# Fitting a nanobody to a CheY-like receiver domain

The starting design is a nanobody that rests all three of its binding loops against a response regulator receiver domain (CheY-like) from Alphaproteobacteria. Nothing here was made or tested: structures and outcomes alike are computed.

Target: MAEEDAPLVLYVEDEPAVLELGVSALEEGGFRVASASTGAGAIRQLETPDAAFAALVTDIDLGDNSSGWEVARRARELFPDLPVVYVSGGSAHEWASRGVPGSVMLTKPFALAQLVVAVSNATLERPGPGG

Starting design: QVQLVESGGGLVQAGGSLRLSCAASGIISFLLYMAWYRQDPGKQRALVARIMLGGWTAYDDSVKGRFTISRDNAKNTVHLQMNSLKPEDTAVYYCNAFDALEMRKYWGQGTQVTVSS

A model of the two together, with the target as the first chain:
């Protein structure tokens, strides 16, 4: 199976059941998924020298000293064009001031199809060869 | 509801080429990927190649460099250019598509590819 050629999404979520469902939905949609349960873990993956993510999906309220805001900010420092999808139960009012430019917010609760479509659309807007 | 219609299968000598085509029709909302699978007698279907809406492709190792998948998003059509064919490429090839809004996979009826030595 040659899945190494699929676009890789970094999915950051501290609740294991939610993470498993999102990972499964994205994998069903043809994405590869790297997961992190903490902001620090996500940042370590972003800082890996050969990191090549097609998109970041991050819950805002994470269970460590980091938040999804900080994960996304670091991601854009390292990869200025990386598409970002935030997932939030209650932080929509902060998105206008704290969200990275061009990011998308999914408000909980959301259908798994909404996640897959949001990630798909985000990866279509990423600059690539010829586009 | 999506219908997939395949064409282009047949008999070819080893070293030859075939081009498989598959057109999606019906109620199409968000075809995130289209793909080709193959099925050998007595085995489960296996992925040969997949192409996502954003242009990302994946290939089985046995076909890399010989097969090229492409899609025409305006026509909702996927193609598999099969070059340097070998007898072991003989199989029924199935078109597959995933609609992300429905979270549903669709399958074609299959087309036979036979490669003679």
């Amino acid at each position: 199976m040659a899945e190494e050629d699929a676009p890789l999404v970094l999915y950051v979520e501290d609740e294991p059941a939610v993470l498993e469902l999102g990972v499964s939905a994205l994998e069903e949609g043809g994405f590869r998924v790297a997961s992190a349960s903490t902001g620090a873990g996500a940042i370590r993956q972003l800082e890996t020298p050969d990191a090549a993510f097609a998109a970041l999906v991050t819950d805002i309220d994470l269970g460590d000293n980091s938040s999804g805001w900080e994960v996304a900010r670091r991601a854009r420092e390292l990869f200025p064009d990386l598409p970002v999808v935030y997932v939030s139960g209650g932080s929509a009012h902060e998105w206008a001031s704290r969200g990275v430019p061009g990011s998308v917010m999914l408000t909980k609760p959301f259908a798994l199809a909404q996640l897959v479509v949001a990630v798909s659309n985000a990866t279509l807007e990423r600059p690539g060869p010829g586009g | 509801q999506v219908q997939l219609v395949e064409s282009g299968g047949g008999l070819v000598q080893a070293g030859g080429s075939l081009r498989l085509s598959c057109a999606a029709s019906g109620i199409i909302s968000f075809l995130l990927y289209m793909a080709w699978y193959r099925q050998d007698p007595g085995k489960q279907r296996a992925l040969v190649a997949r192409i996502m809406l954003g242009g990302w492709t994946a290939y089985d190792d046995s076909v890399k460099g010989r097969f090229t998948i492409s899609r025409d998003n305006a026509k909702n059509t996927v193609h598999l250019q099969m070059n340097s064919l070998k007898p072991e490429d003989t199989a029924v090839y199935y078109c597959n598509a995933f609609d992300a809004l429905e979270m549903r996979k669709y399958w074609g009826q299959g087309t036979q590819v036979t490669v003679s030595s």

Numbering is sequential along each chain, with no antibody scheme. In the binder's CDR1, F30 lies against target V117, S120 and N121, while L32 and Y33 cover the target's G29 to F31 stretch. In CDR2, R50 hydrogen bonds to the backbone of target G30, M52 meets target P7, G30 and F31, L53 touches target L124, and W56 spans target P7 and T123.

CDR3 sets F98 against target E28 and G29, L101 against target V117, and M103 against target A25, A113 and V116. Framework L47 reaches target M1. Each round makes replacements in the binder and is judged against the running best.

Round 1. F30->N and L53->R together have a negative predicted effect. The arginine keeps target L124 and hydrogen bonds to target S120, but the asparagine holds none of the ring's contacts with target V117, S120 and N121. Binder W56 also leaves target T123, and binder L101 leaves target V117. The lost packing may outweigh the new bond, and the starting design stays.

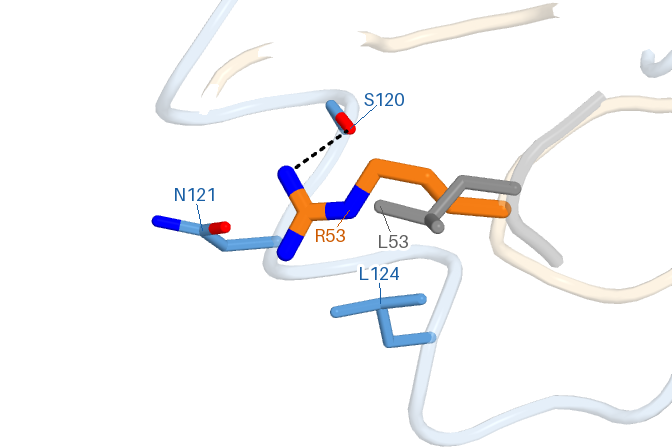
L53->R beside target S120, N121 and L124, with the old side chain gray, the new one orange and target residues blue. Each close-up shows one of several predicted models, with close polar atoms joined by dashes; the text follows the consensus of the predictions, so the two can differ.

Round 2. With G54->A and L101->A, the design is more likely to bind, by the model. Glycine only grazes target L124, whereas alanine rests against it, a methyl group being a natural partner for leucine. Shortening binder 101 gives up most of its contact with target V117, but neighboring binder A100 settles on target V116. Either replacement could be responsible, and both are carried forward.

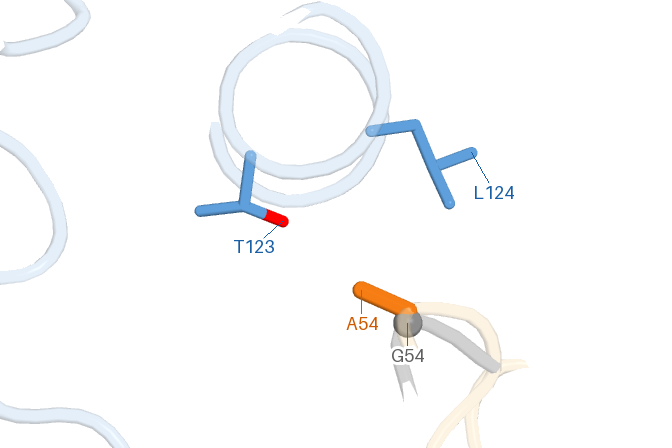
G54->A in CDR2, next to target T123 and L124.

Round 3. L32->W with W56->A is strongly disfavored by the calculation. In the running best, binder L32 sits on target G29, and binder W56 covers the target's P7, A54 and T123. The variant cannot be placed reliably, so its contacts are unknown. Crowding at 32 and lost surface at 56 are both plausible causes.

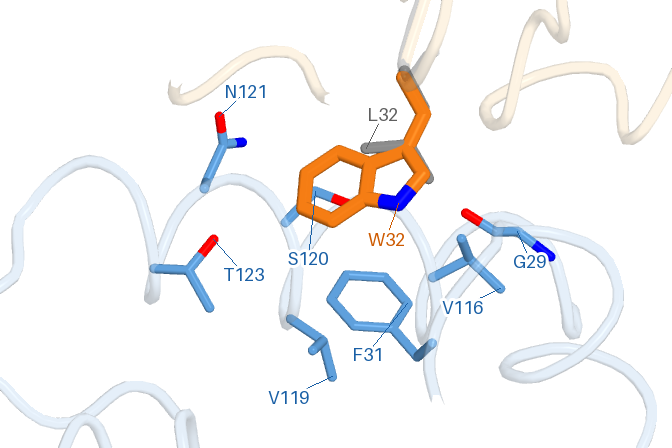
L32->W laid onto the earlier design's pose, near target G29, F31, V116 and S120.

Round 4. The pair L32->F and W56->Y is computed to be very unfavorable. Again no dependable arrangement emerges. Position 56 keeps an aromatic ring to offer target P7 this time, so suspicion falls on the feature shared with round 3, a ring replacing the leucine over target G29. Neither round isolates that change.

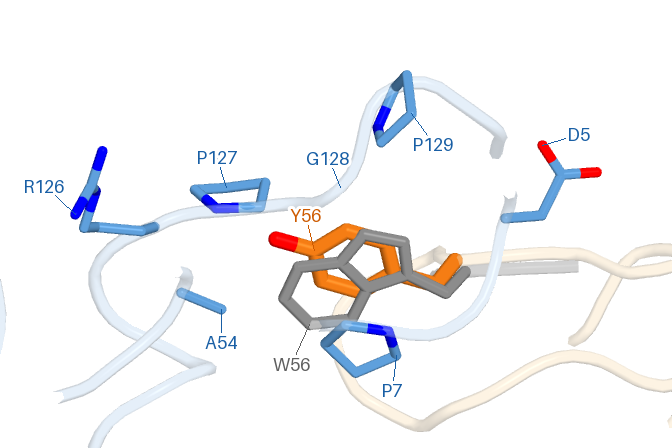
W56->Y among the target's D5, P7, A54 and R126 to P129.

Round 5. For A58->S and F98->P, the predicted effect is strongly negative. Binder A58 only skims target M1, A2 and D5, while binder F98 lies across target E28 and G29. The model finds no convincing fit for the variant. Proline removes the ring and restricts the backbone, which could disturb CDR3.

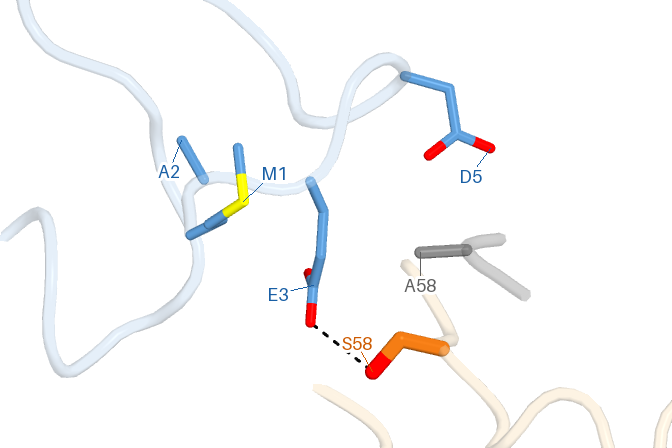
A58->S near target M1, A2, E3 and D5.

Round 6. The calculation favors Y33->I combined with W56->Y. Isoleucine keeps target G29 and lets go of target G30. Tyrosine keeps target P7, exchanging the target's A54 and T123 for D5. Binder R50 loses its bond to the backbone of target G30, while framework K64 gains a salt bridge with target E4. Closer engagement of the target's acidic N-terminal segment may explain the gain. Both replacements join the running best.

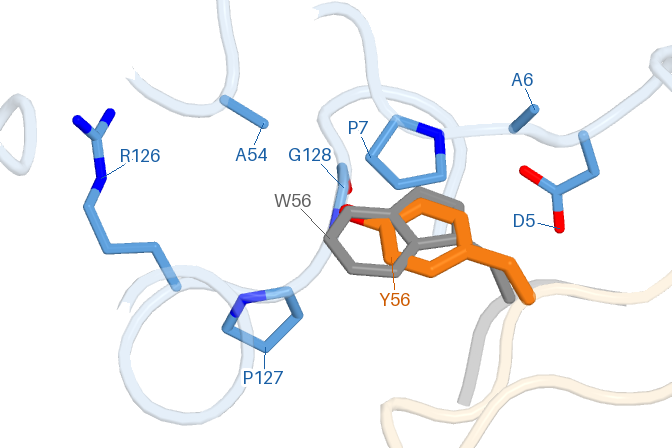
W56->Y with the target's D5 to P7, A54 and R126 to G128.

Round 7. Y59->V and A101->V make the design much less likely to bind, by the model. Both positions stay at the fringe, binder 59 brushing target M1 and now A2, and binder 101 brushing target A113 and V117. Binder M103 loses target A25, but these small shifts do not account for so large a drop.

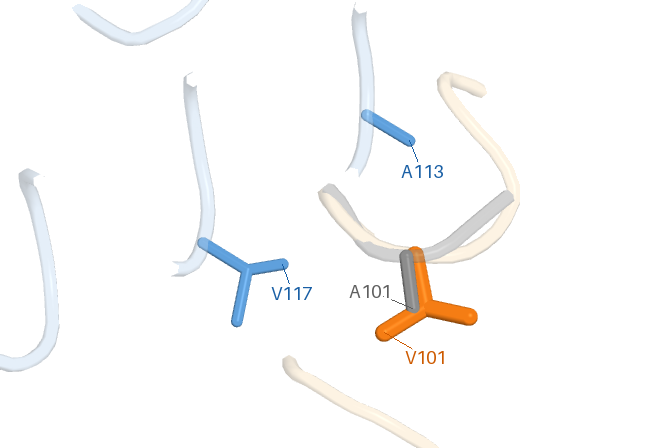
A101->V in CDR3, opposite target A113 and V117.

Round 8. Y56->R plus Y59->F is computed to be highly unfavorable. Beforehand, binder Y56 leans on target D5 and P7, and binder Y59 hardly reaches target M1. Afterward, the nanobody's placement is uncertain. Arginine might seem a good partner for an acidic segment, but it may be a poor substitute for a ring against proline.

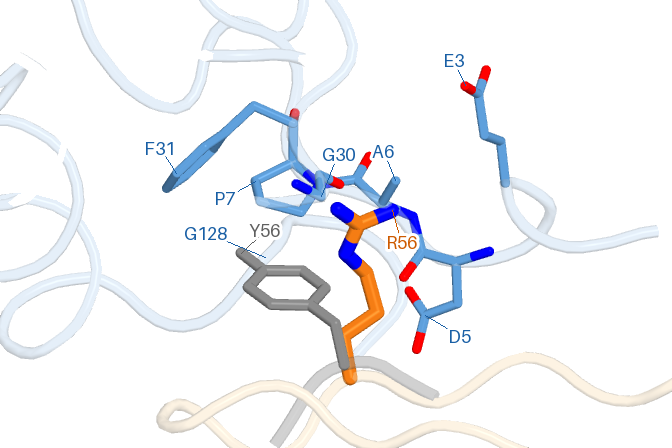
Y56->R overlaid on the earlier design's pose, with target E3, D5, P7 and G128.

Round 9. R50->S and A58->S are disfavored by the calculation. Neither serine keeps a lasting contact, so the arginine's hydrogen bond, now to the backbone of target A2, disappears. Binder L47, Y56 and K64 also lose target M1, D5 and E4, respectively. The long, positive arginine may help hold this acidic segment in place, a job for which serine lacks both reach and charge.

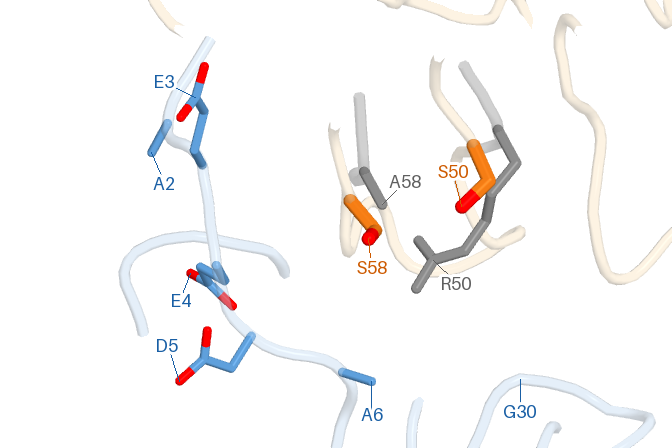
R50->S and A58->S alongside target A2 to A6 and G30.

Round 10. Combining Y56->L with Y59->E has a large negative predicted effect. There is no trustworthy complex to inspect. Leucine lacks the flat face that binder Y56 presents to target D5 and P7, and glutamate brings negative charge near an already acidic part of the target. Either could be the problem.

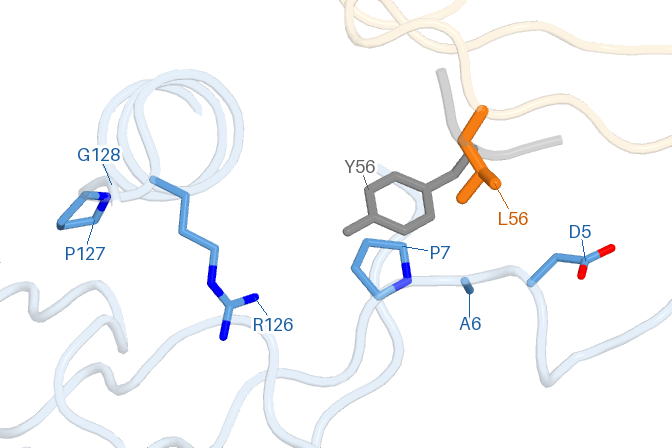
Y56->L near target D5 to P7 and R126 to G128.

Round 11. After Y56->I and T57->R, the model rates the design less likely to bind. Isoleucine still meets target P7 but loses target D5. The backbone of binder 57 also stops hydrogen bonding to that aspartate, and the arginine forms no salt bridge in return. A looser hold on target D5 is the likely cost.

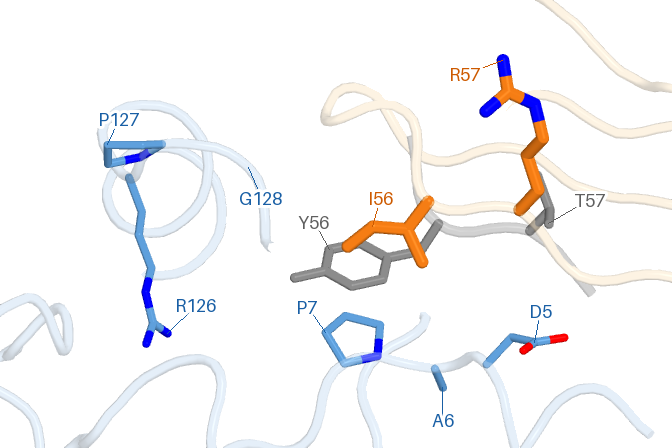
Y56->I and T57->R with target D5 to P7 and R126 to G128.

Round 12. The calculation heavily disfavors Y56->S paired with F98->N. Small polar groups replace the rings that cover target D5 and P7 and target E28 and G29, and the variant has no reliable docking position. As in round 5, losing binder F98 coincides with a large setback, though again alongside another replacement.

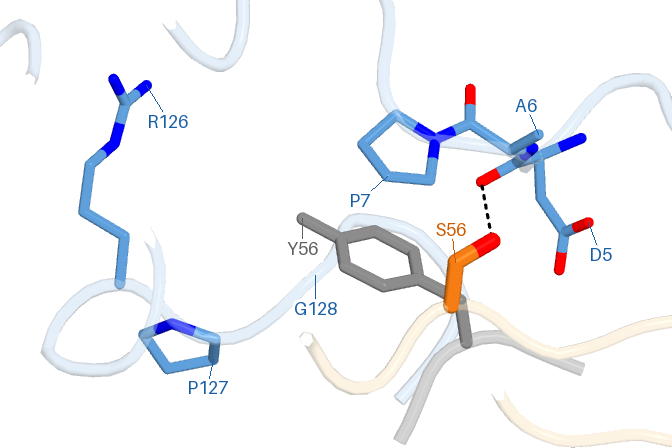
Y56->S beside target D5 to P7 and R126 to G128.

Round 13. F30->N together with K105->H is computed to be favorable. The asparagine trades the ring's packing for a hydrogen bond to target S120, while binder 105 remains scarcely in touch with target E28. Binder L32 gains target F31 and S120, and binder A54 gains target T123, suggesting a snugger fit. The same F30->N finds no stable partner in round 1, so its value appears to depend on its surroundings. Both replacements are kept.

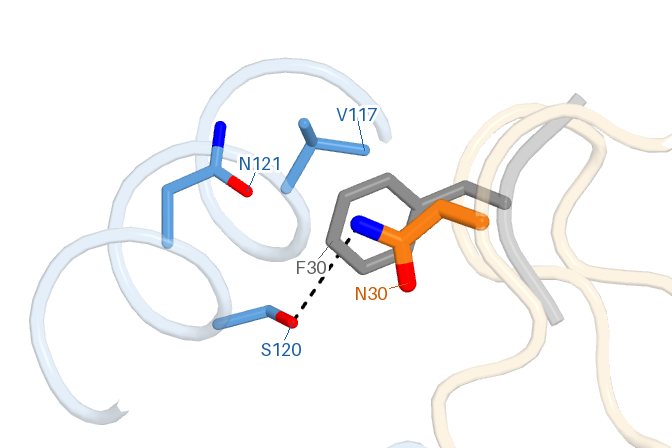
F30->N facing target V117, S120 and N121.

Round 14. The predicted effect of A54->T and Y56->W is sharply negative. Threonine preserves the alanine's packing against target T123 and L124 and its backbone hydrogen bond with target G128. Tryptophan retains target D5, P7, G128 and P129 and adds target A6, while binder A58 gains target D5. The contacts leave this result unexplained: touching more of the target is no guarantee of a better prediction.

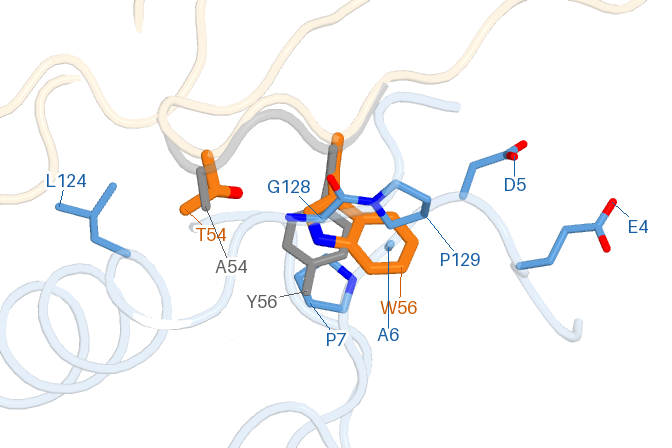
Y56->W and A54->T amid target E4 to P7, L124, G128 and P129.

Round 15. L53->I with A100->L leaves the design far less likely to bind, by the model. In the running best, binder L53 rests on target L124 and binder A100 on target V116, but the variant's position is unresolved. Both replacements are hydrophobic, so shape is the likelier issue, whether from branching nearer the backbone at 53 or extra bulk at 100.

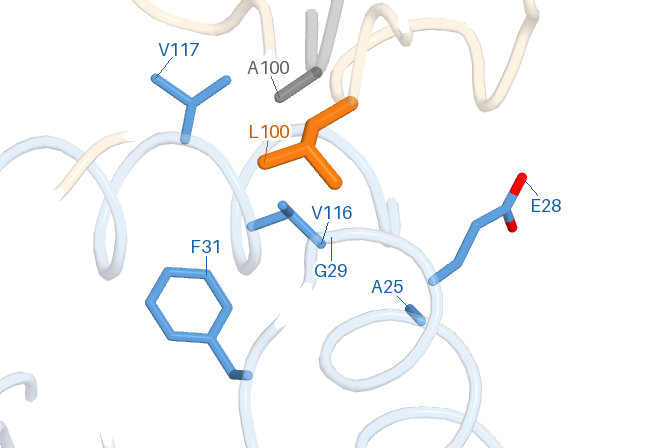
A100->L superimposed on the earlier design's pose, near target A25, G29, F31 and V116.

Round 16. G55->S and A101->G are computed to be unfavorable. Binder 55 loses its backbone hydrogen bond with target G131, while binder 101 stays marginal. Binder A54 slips off target T123, although binder N30 gains a bond to target N121 and binder L53 gains target S120 and T123. Glycine at 55 may permit a backbone shape that serine adopts less easily.

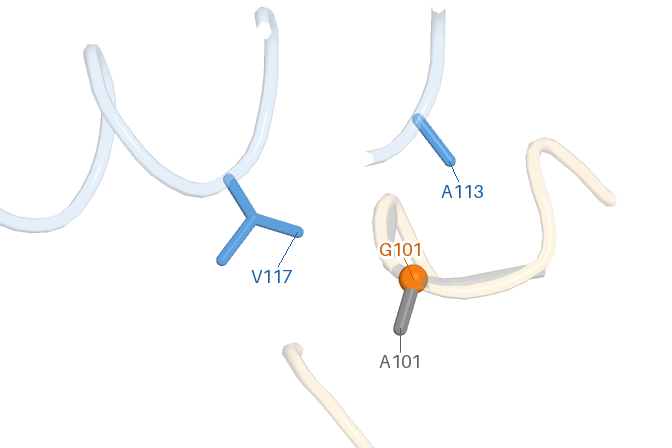
A101->G across from target A113 and V117.

Round 17. M52->T and T57->K are strongly disfavored by the calculation. Threonine loses the methionine's hold on target P7, G30 and F31, probably because it is too short. Lysine keeps the backbone bond to target D5 but not the side-chain bond. Binder N30, L32 and A54 also lose target S120, F31 and T123, respectively, so the disruption extends into CDR1.

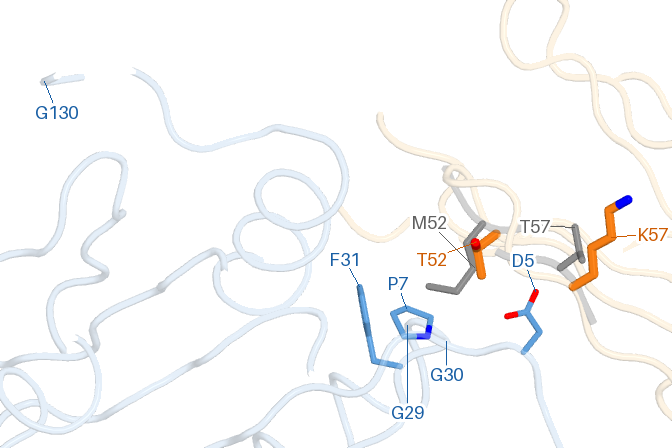
M52->T and T57->K with target D5, P7, G29 to F31 and G130.

Round 18. With L32->Y and M103->F, the predicted effect is very negative. Phenylalanine keeps the methionine's partners, target A25, E28, A113 and V116. Tyrosine retains target S120 and bonds to target N121, but leaves target G29 and F31. Binder N30 loses target S120 and binder A54 loses target T123. New hydrogen bonds from binder Y59 to target A2 and binder H105 to target E28 apparently do not compensate. Rounds 3 and 4 also suggest that rings fit poorly at 32.

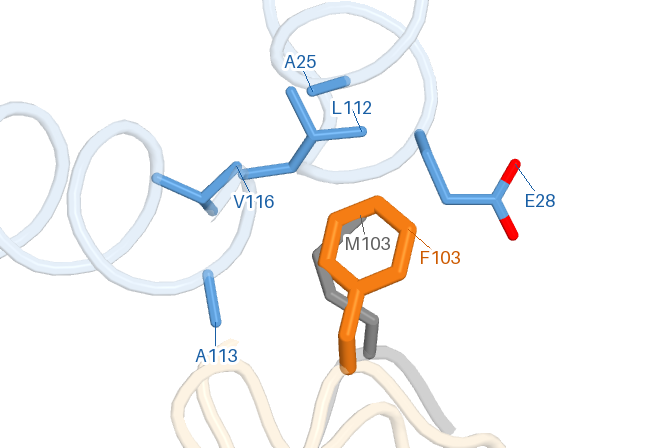
M103->F among target A25, E28, L112, A113 and V116.

The overall best is the design from round 13, carrying F30->N, Y33->I, G54->A, W56->Y, L101->A and K105->H. The calculation favors it far above the start and predicts its interface with confidence.

Final design: QVQLVESGGGLVQAGGSLRLSCAASGIISNLLIMAWYRQDPGKQRALVARIMLAGYTAYDDSVKGRFTISRDNAKNTVHLQMNSLKPEDTAVYYCNAFDAAEMRHYWGQGTQVTVSS

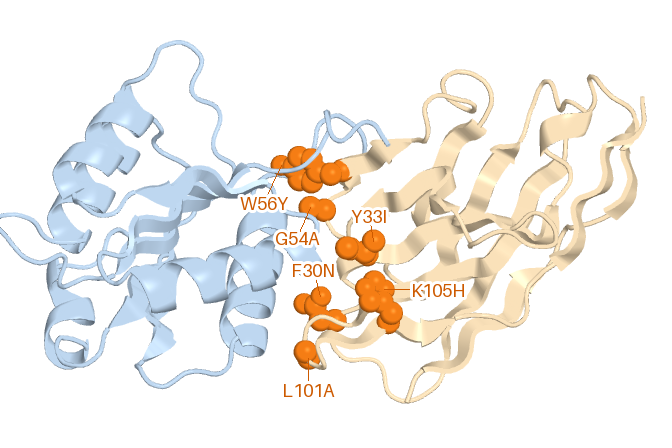
The whole final complex, with the target pale blue, the binder pale orange and side chains that differ from the start as orange spheres.

What does this target want? Because replacements come in pairs, preferences at single positions are inferences. The predictions favor a hydrophobic center over target G29 to F31, built from binder L32, I33, the long and flexible M52, and the aromatic F98. On the nearby helices they favor nonpolar side chains that fit closely: binder L53 and A54 at target L124, a small A100 at target V116, and M103 between target A25 and A113.

Around that center, the favored design makes specific polar contacts. Binder N30 bonds to target S120, and the backbone of binder A54 and G55 pairs with the target's C-terminal tail. The target's acidic N-terminal segment is met by positive binder R50 and K64, the hydroxyl of T57, and the ring of Y56, which also covers target P7.

The predictions argue against rings at binder 32, shortening 50 or 52, giving up glycine at 55, and removing the rings at 56 or 98. Enlarging the alanines at 54, 100 or 101 also accompanies large predicted losses, so extra bulk there is best avoided.